Mutating a helical minibinder against an Oscillospiraceae dUTPase

The starting design is a 70-residue helical minibinder that lies across strands and loops of deoxyuridine 5'-triphosphate nucleotidohydrolase (dUTPase) from Oscillospiraceae.

Target sequence: MNLKIKRLREEAVMPFYATPGAAAMDLSAVCPGGSITLAPMERALIPTGIAIELPDADHVALLFARSSLGMKRGLSLPNGVGVIDSDYRGEIYVALVNLSGEAVEICTGERIAQLAVMPIARVTPVEVETLGETARGEGGFGSTGGIANAPDGEKA

Starting design: SEEEEELIQLLAEAFYDINAPGEFFERYQAMSKEEKKRFRKRLEKLAEEYKKQGLPAGDFAVAAQQLEKQ

Computed backbone of the complex, before any changes:
Amino acid sequence: MNLKIKRLREEAVMPFYATPGAAAMDLSAVCPGGSITLAPMERALIPTGIAIELPDADHVALLFARSSLGMKRGLSLPNGVGVIDSDYRGEIYVALVNLSGEAVEICTGERIAQLAVMPIARVTPVEVETLGETARGEGGFGSTGGIANAPDGEKA
Amino acid sequence: SEEEEELIQLLAEAFYDINAPGEFFERYQAMSKEEKKRFRKRLEKLAEEYKKQGLPAGDFAVAAQQLEKQ
């Protein structure tokens, strides 16, 4: 499967898988002026210089934080996960918030997020009065052991 | 103006809806140099108002700085 990507800025870095087993592609910042500094609790929209075209409405692009940004720099996504609709053709911006107590600088070329393309099931919601039974049922914890495994099971 | 109020709303939404920035920046870039300058000053004023109320001001201040560099 191919993902169509348009570079909108000369400084844009094409997304890439950092390792053979990477589940998502790294996205790199393009900061006008070279960098942006976020004081504690500040948020910014960081350009990536790219736009994408998903192949159809049965796919989604999901934008995730990179673990190194959270652990080392205190940066996070304000909404947790970016859900890119299949009809969005605008530039991808990474929203970042600085949750640390120190100023953090983000530079052009820095990898600030990761992008995964996933198939999705588009469904018609149908209201029902009952759901089918399973071994787990409605019980939650401990219900996945089977019901019939101990009739009078405390005799042994 | 009414157009400026809609654009401020789009900016606020863009921090939570990754599909919103495209419309915001398209509309901002269509503004004249004078309109862009006025909008950036409006964002700075909003940031000051939020500081006075003890509300987070950074979104609008940072946005004004980023827009000035473009």

The binder's first helix rests on target R43 to L45 and the P78–N79 loop. Its second helix meets target L63, G82 to D85, Y88 and Y93, and its fourth runs from target R43 toward I36 and P32. All structures and effects on binding described here are computed, not measured. Each trial modifies the working design, the best one up to that point.

Trial 1 is Y16W, replacing a tyrosine that hydrogen-bonds to target R43 and lies against target P78 and N79. The predicted effect is that binding gets neither stronger nor weaker. Tryptophan keeps the loop contacts, including a backbone hydrogen bond to N79, but loses the bond to R43, which therefore seems dispensable. Y16 stays.

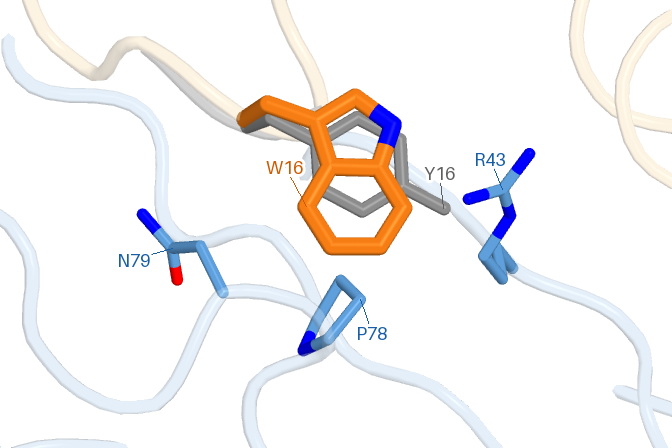
Y16W beside target R43, P78 and N79, with the old side chain gray, the new one orange and target residues blue. In every panel, a dashed line is a polar contact in that particular model; the text follows the consensus of the predictions, so the two can differ.

Trial 2, F25L, changes a ring that rests on target Y93. Predicted target engagement is reduced. Leucine still reaches Y93, though perhaps less snugly, and distant binder Q70 leaves target P32. F25 is kept.

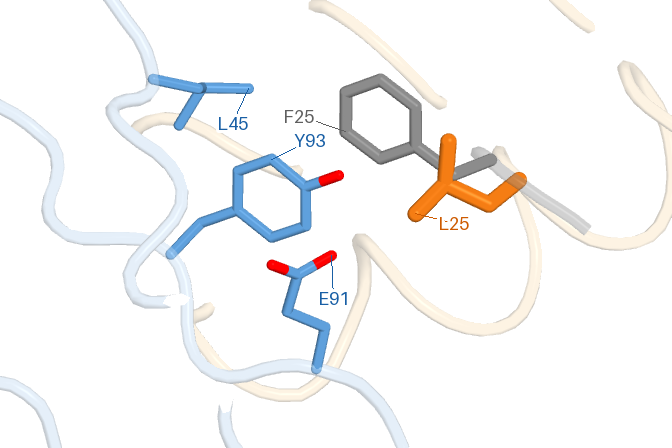
F25L with target L45, E91 and Y93.

Trial 3 looks at A14K, where the alanine sits against target L45. Binding is predicted to be much weaker, with no reliable bound arrangement. A long, charged side chain probably cannot fit where a methyl group meets a hydrophobic surface. A14 stays.

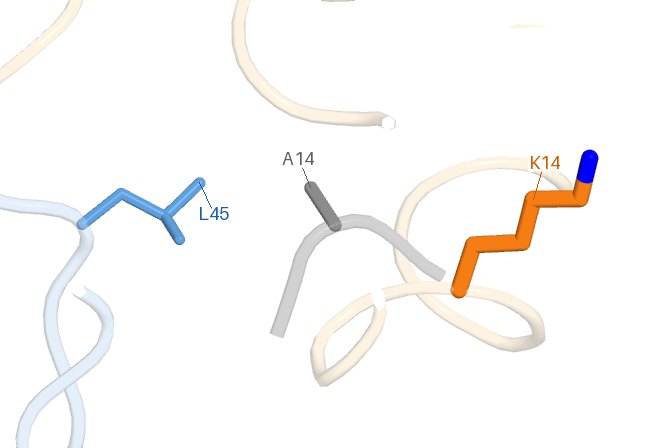
A14K near target L45, with the variant laid onto the earlier design's pose.

Trial 4 combines F15Y/N19Q/P21A/D59S. Beforehand, F15 covers target R43, A44 and L45, and N19 hydrogen-bonds to target D85 and the backbone of V83 and D85 while touching Y88. P21 meets target Y93, and D59 forms a salt bridge with target R43. With these mutations in place, predicted binding is stronger.

Y15 covers the same patch, and Q19 keeps the D85 side-chain bond and the Y88 contact. S59 hydrogen-bonds to both the side chain and backbone of R43. A21 and binder F25 now reach target L45 as well as Y93, while backbone hydrogen bonds from binder Y16 and G22 disappear. Better coverage of L45 may outweigh the lost polar contacts, but no single mutation can be credited. All four enter the working design.

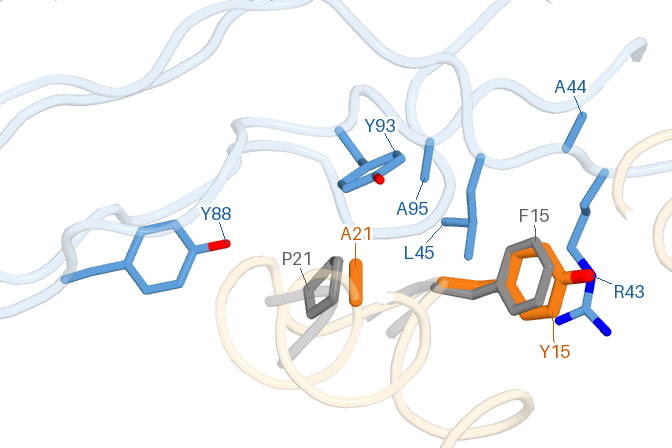
F15Y and P21A with target R43, A44, L45, Y88, Y93 and A95.

Trial 5 returns to F25L, now that the ring spans target L45 and Y93. Against the working design, this variant is expected to bind far more weakly. Leucine holds only Y93, and losing L45 may explain why the penalty is larger than before. F25 stays.

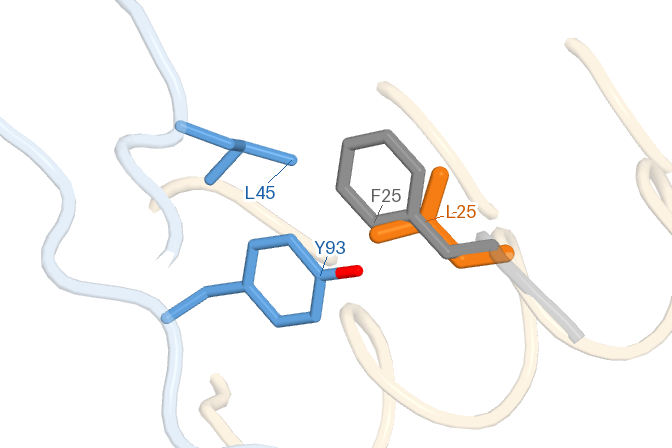
F25L with target L45 and Y93.

Trial 6 is Y15W/F25I/S59R/V62I. Y15 covers target R43 to L45, F25 spans target L45 and Y93, S59 bonds to target R43, and V62 touches target I36, L38 and E42. The expected effect is little change in binding.

W15 adds target P78, and I25 keeps both partners, so an aromatic ring may not be essential there. R59 and I62 only graze R43, but the backbone of binder G58, A61 and A63 now hydrogen-bonds to it. Gains and losses may cancel, and the set is not adopted.

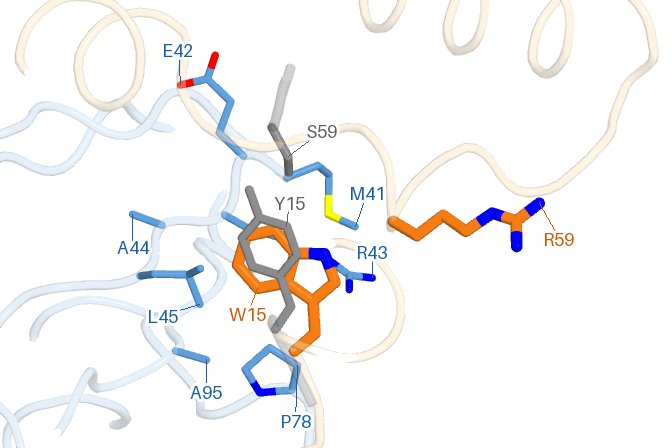
Y15W and S59R with target M41 to L45, P78 and A95.

Trial 7, E2K, reverses a charge in the first helix, at a position with no lasting target contact. Modelled engagement is comparable to the working design's. Lysine also finds no partner, as expected away from the interface. E2 stays.

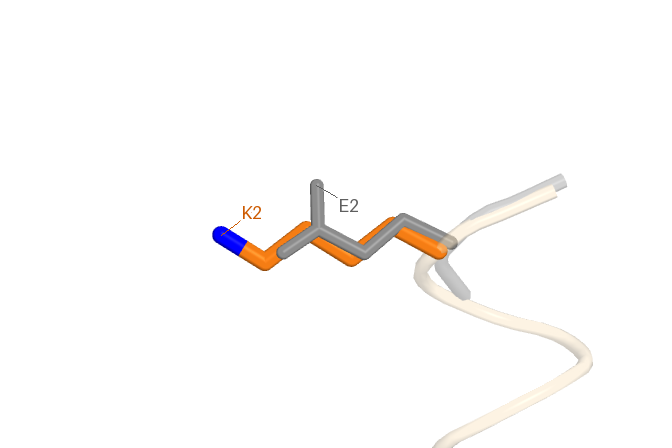
E2K, with no target residue close enough to be drawn.

Trial 8 looks at I18V, shortening a side chain that nestles against target L63, G82 and I84. The prediction is essentially unchanged binding. Valine loses L63 but holds G82 and I84, which apparently suffices. I18 is retained.

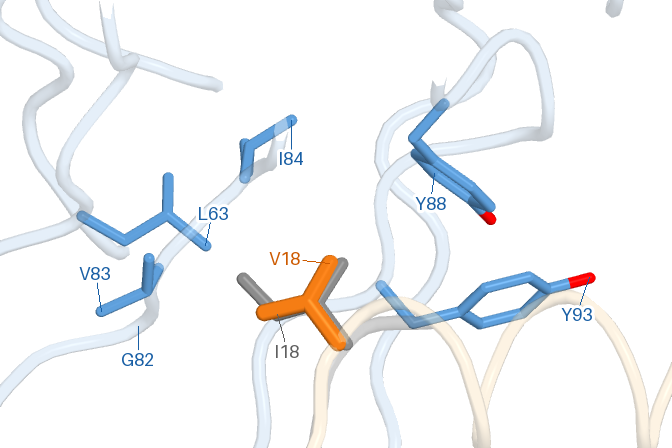
I18V with target L63, G82, V83, I84, Y88 and Y93.

Trial 9 makes D17S in a binder loop, where the aspartate has no steady partner on the target. With serine in place, computed binding is about the same. It makes no steady contact either, so the charge seems unimportant. D17 stays.

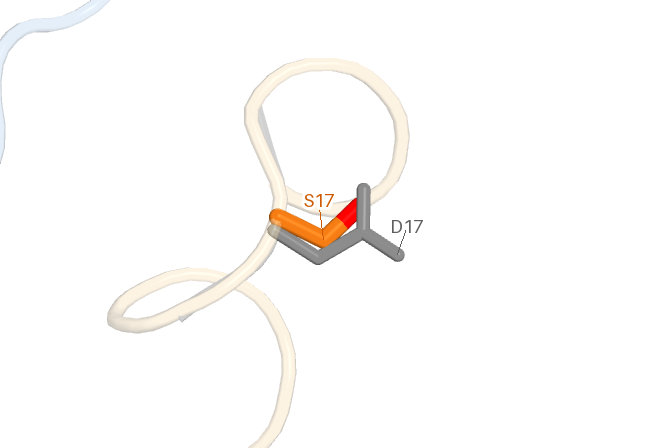
D17S, with no target residue near enough to show.

Trial 10 is I18V/Q19I/Q29W/Q66K. I18 meets target L63, G82 and I84, Q19 bonds to target D85 and touches Y88, and Q29 has no regular contact. Q66 lies on target I36 and hydrogen-bonds to the target's L45 backbone. Compared with the working design, the variant is predicted to bind more weakly.

V18 keeps its neighbors and W29 merely brushes target Y93. I19 puts a nonpolar group against the charged D85. K66 trades the L45 bond for one to the target's T37 backbone and a salt bridge with target E42, while binder S59 loosens its hold on target R43. Since I18V alone is neutral, the other mutations are likelier causes. None is kept.

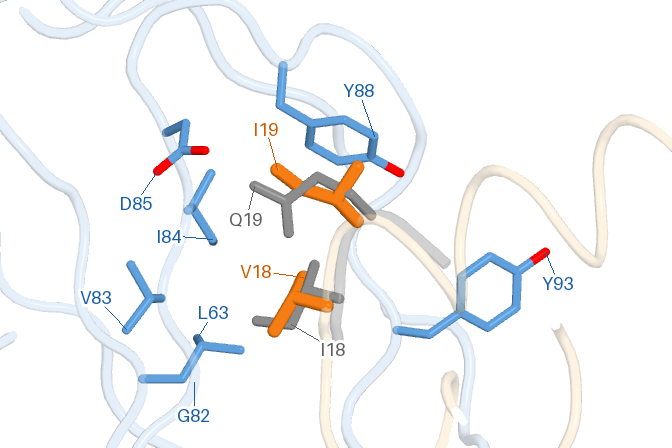
I18V and Q19I with target L63, G82 to D85, Y88 and Y93.

Trial 11, F25P, replaces the ring spanning target L45 and Y93. The predicted effect is weaker binding. Proline touches only Y93, and binder A21 also loses L45. Thinner coverage of L45 is a plausible cause, and proline may strain the helix too. F25 stays.

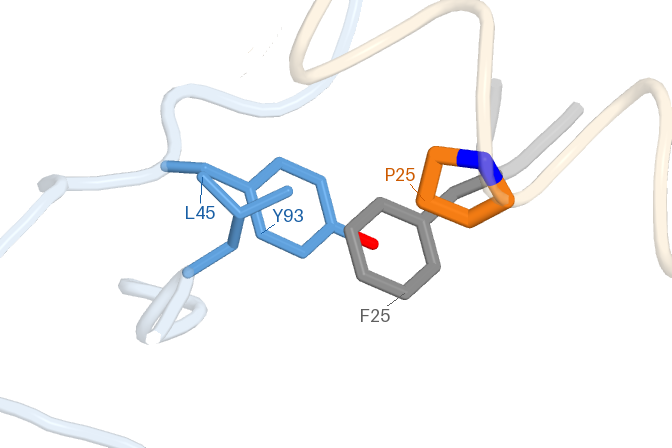
F25P with target L45 and Y93.

Trial 12 combines A14I/G22M/Q29Y/Q70Y. A14 touches target L45, G22 skims target Y88 and Y93, Q29 has no regular partner, and Q70 rests on target P32. Predicted engagement is greatly reduced, and no dependable pose emerges. Crowding at the small residues 14 and 22 would be consistent with the A14K result, but the mutations cannot be separated. The set is dropped.

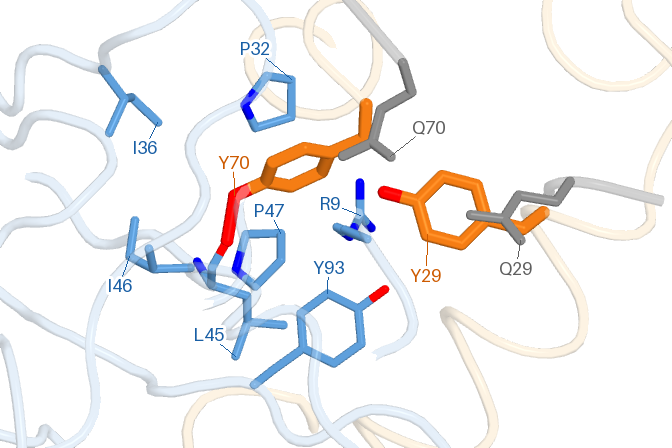
Q70Y and Q29Y with target R9, P32, I36, L45, I46, P47 and Y93.

Trial 13 looks at A57G, in the fourth helix, where the alanine makes no sustained target contact. The prediction is enhanced binding. Glycine makes none either, so contacts do not explain the gain, although a freer backbone might help seat the helix. G57 joins the working design.

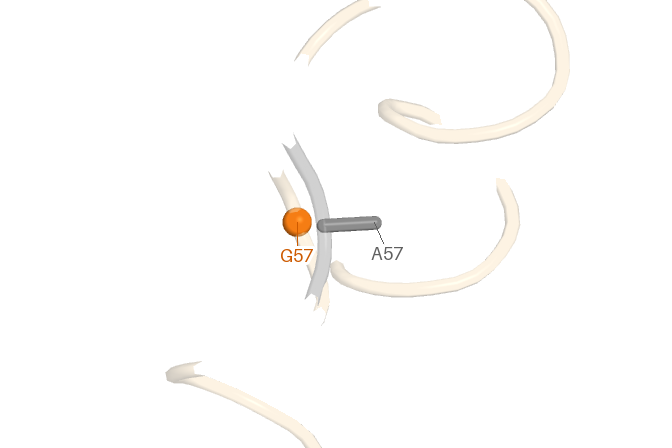
A57G, with no target residue within drawing range.

Trial 14 is L11F/Y16F/I18R/F25Y. L11 grazes target L45, and Y16 bonds to target R43 and lies on P78 and N79. I18 meets target L63, G82 and I84, and F25 spans target L45 and Y93. With these mutations in place, predicted binding is far weaker, with no trustworthy pose. Arginine in the hydrophobic site of I18 is a natural suspect, though it is not tested alone. None is carried forward.

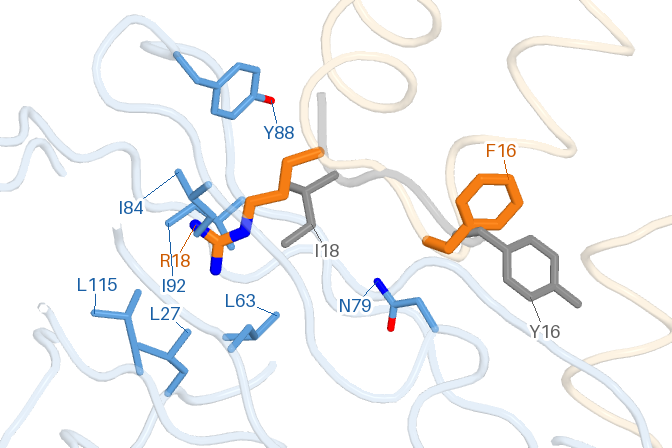
Y16F and I18R, laid onto the earlier design's pose, with target L27, L63, N79, I84, Y88, I92 and L115.

Trial 15, A63M, lengthens a fourth-helix residue that has no steady target contact. Relative to the working design, the variant is expected to bind more tightly. Methionine reaches target L45, and binder Q66 gains target P32. Binder A14 loses L45, V62 loses target I36, and S59 gives up its bond to the target's R43 side chain. The flexible, nonpolar methionine probably covers L45 well enough to outweigh these losses. M63 is adopted.

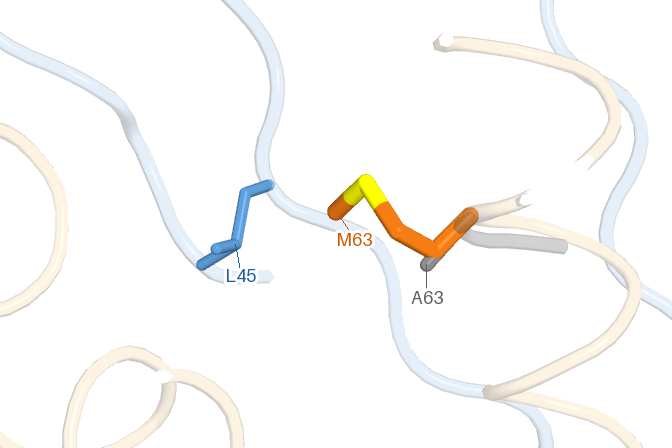
A63M with target L45.

Trial 16 repeats I18V in this new setting, where isoleucine still meets target L63, G82 and I84. The modelled effect is no real change in binding. Valine again gives up only L63, supporting the idea that this contact is optional. I18 stays.

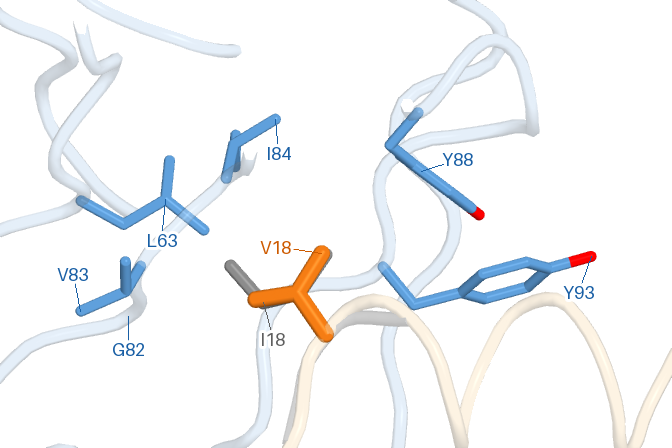
I18V with target L63, G82 to I84, Y88 and Y93.

Trial 17 is I18V/Q19L/V62Y/Q66Y. I18 meets target L63, G82 and I84, and Q19 bonds to target D85 and touches Y88. V62 lies on target L38 and E42, while Q66 touches target P32 and I36 and bonds to the L45 backbone. Modelled engagement is sharply reduced.

V18 loses L63, and L19 touches D85 without a hydrogen bond. Y62 shifts to target I36 and A44, Y66 lies on target P32 and P47, and binder Q70 leaves P32. As in trial 10, the hydrogen bonds of both glutamines are lost, which may matter, and the bulky rings may also displace the helix. The set is dropped.

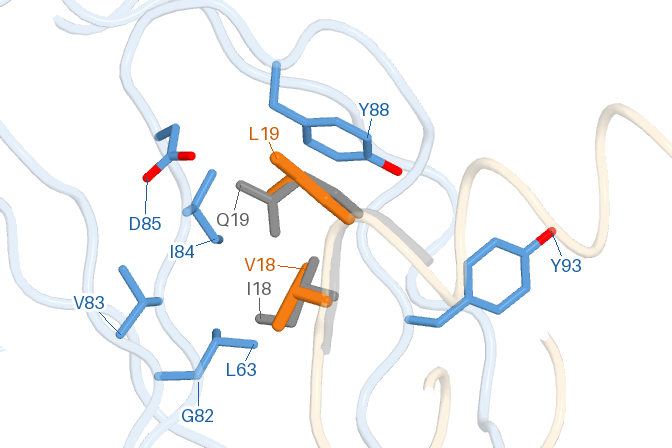
I18V and Q19L with target L63, G82 to D85, Y88 and Y93.

Trial 18 looks at Q70M, at the binder's C-terminus, which rests on target P32. The prediction is no appreciable change in binding. Methionine makes the same contact, suggesting that side-chain polarity matters little here. Q70 stays.

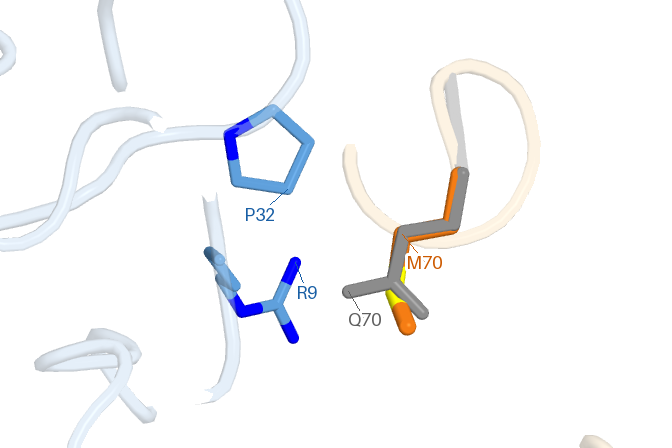
Q70M with target R9 and P32.

The best design overall carries F15Y/N19Q/P21A/A57G/D59S/A63M. It is predicted to bind far better than the starting design, with a confidently modelled interface.

Final design: SEEEEELIQLLAEAYYDIQAAGEFFERYQAMSKEEKKRFRKRLEKLAEEYKKQGLPGGSFAVMAQQLEKQ

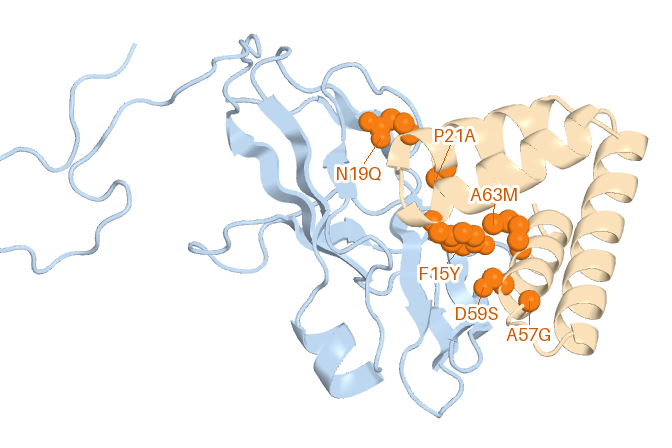
The whole final complex, with the target pale blue, the binder pale orange and side chains that differ from the start as orange spheres.

The predictions favor a binder that surrounds target L45 with hydrophobic groups, here from Y15, F25 and M63. Position 25 does best when it reaches both target L45 and Y93, with A21 also on Y93. An aromatic residue at 16 suits the target's P78–N79 loop, and isoleucine or valine at 18 suits target G82 and I84. Glycine is favored at 57, for reasons the contacts leave open.

Around that core, the favored design uses neutral polar side chains: Q19 for target D85, S59 for the target's R43 backbone and Q66 for its L45 backbone. Compact V62 lies on target L38 and E42, and K69 and Q70 rest by target P32. These preferences are less certain, being untested singly or, at 70, loose. The predictions argue against lysine at 14 and leucine or proline at 25. On the weaker evidence of combined mutations, they also discourage bulk at 14 and 22, a charge at 18, tyrosines at 62 and 66, and giving up the hydrogen bonds of Q19 and Q66.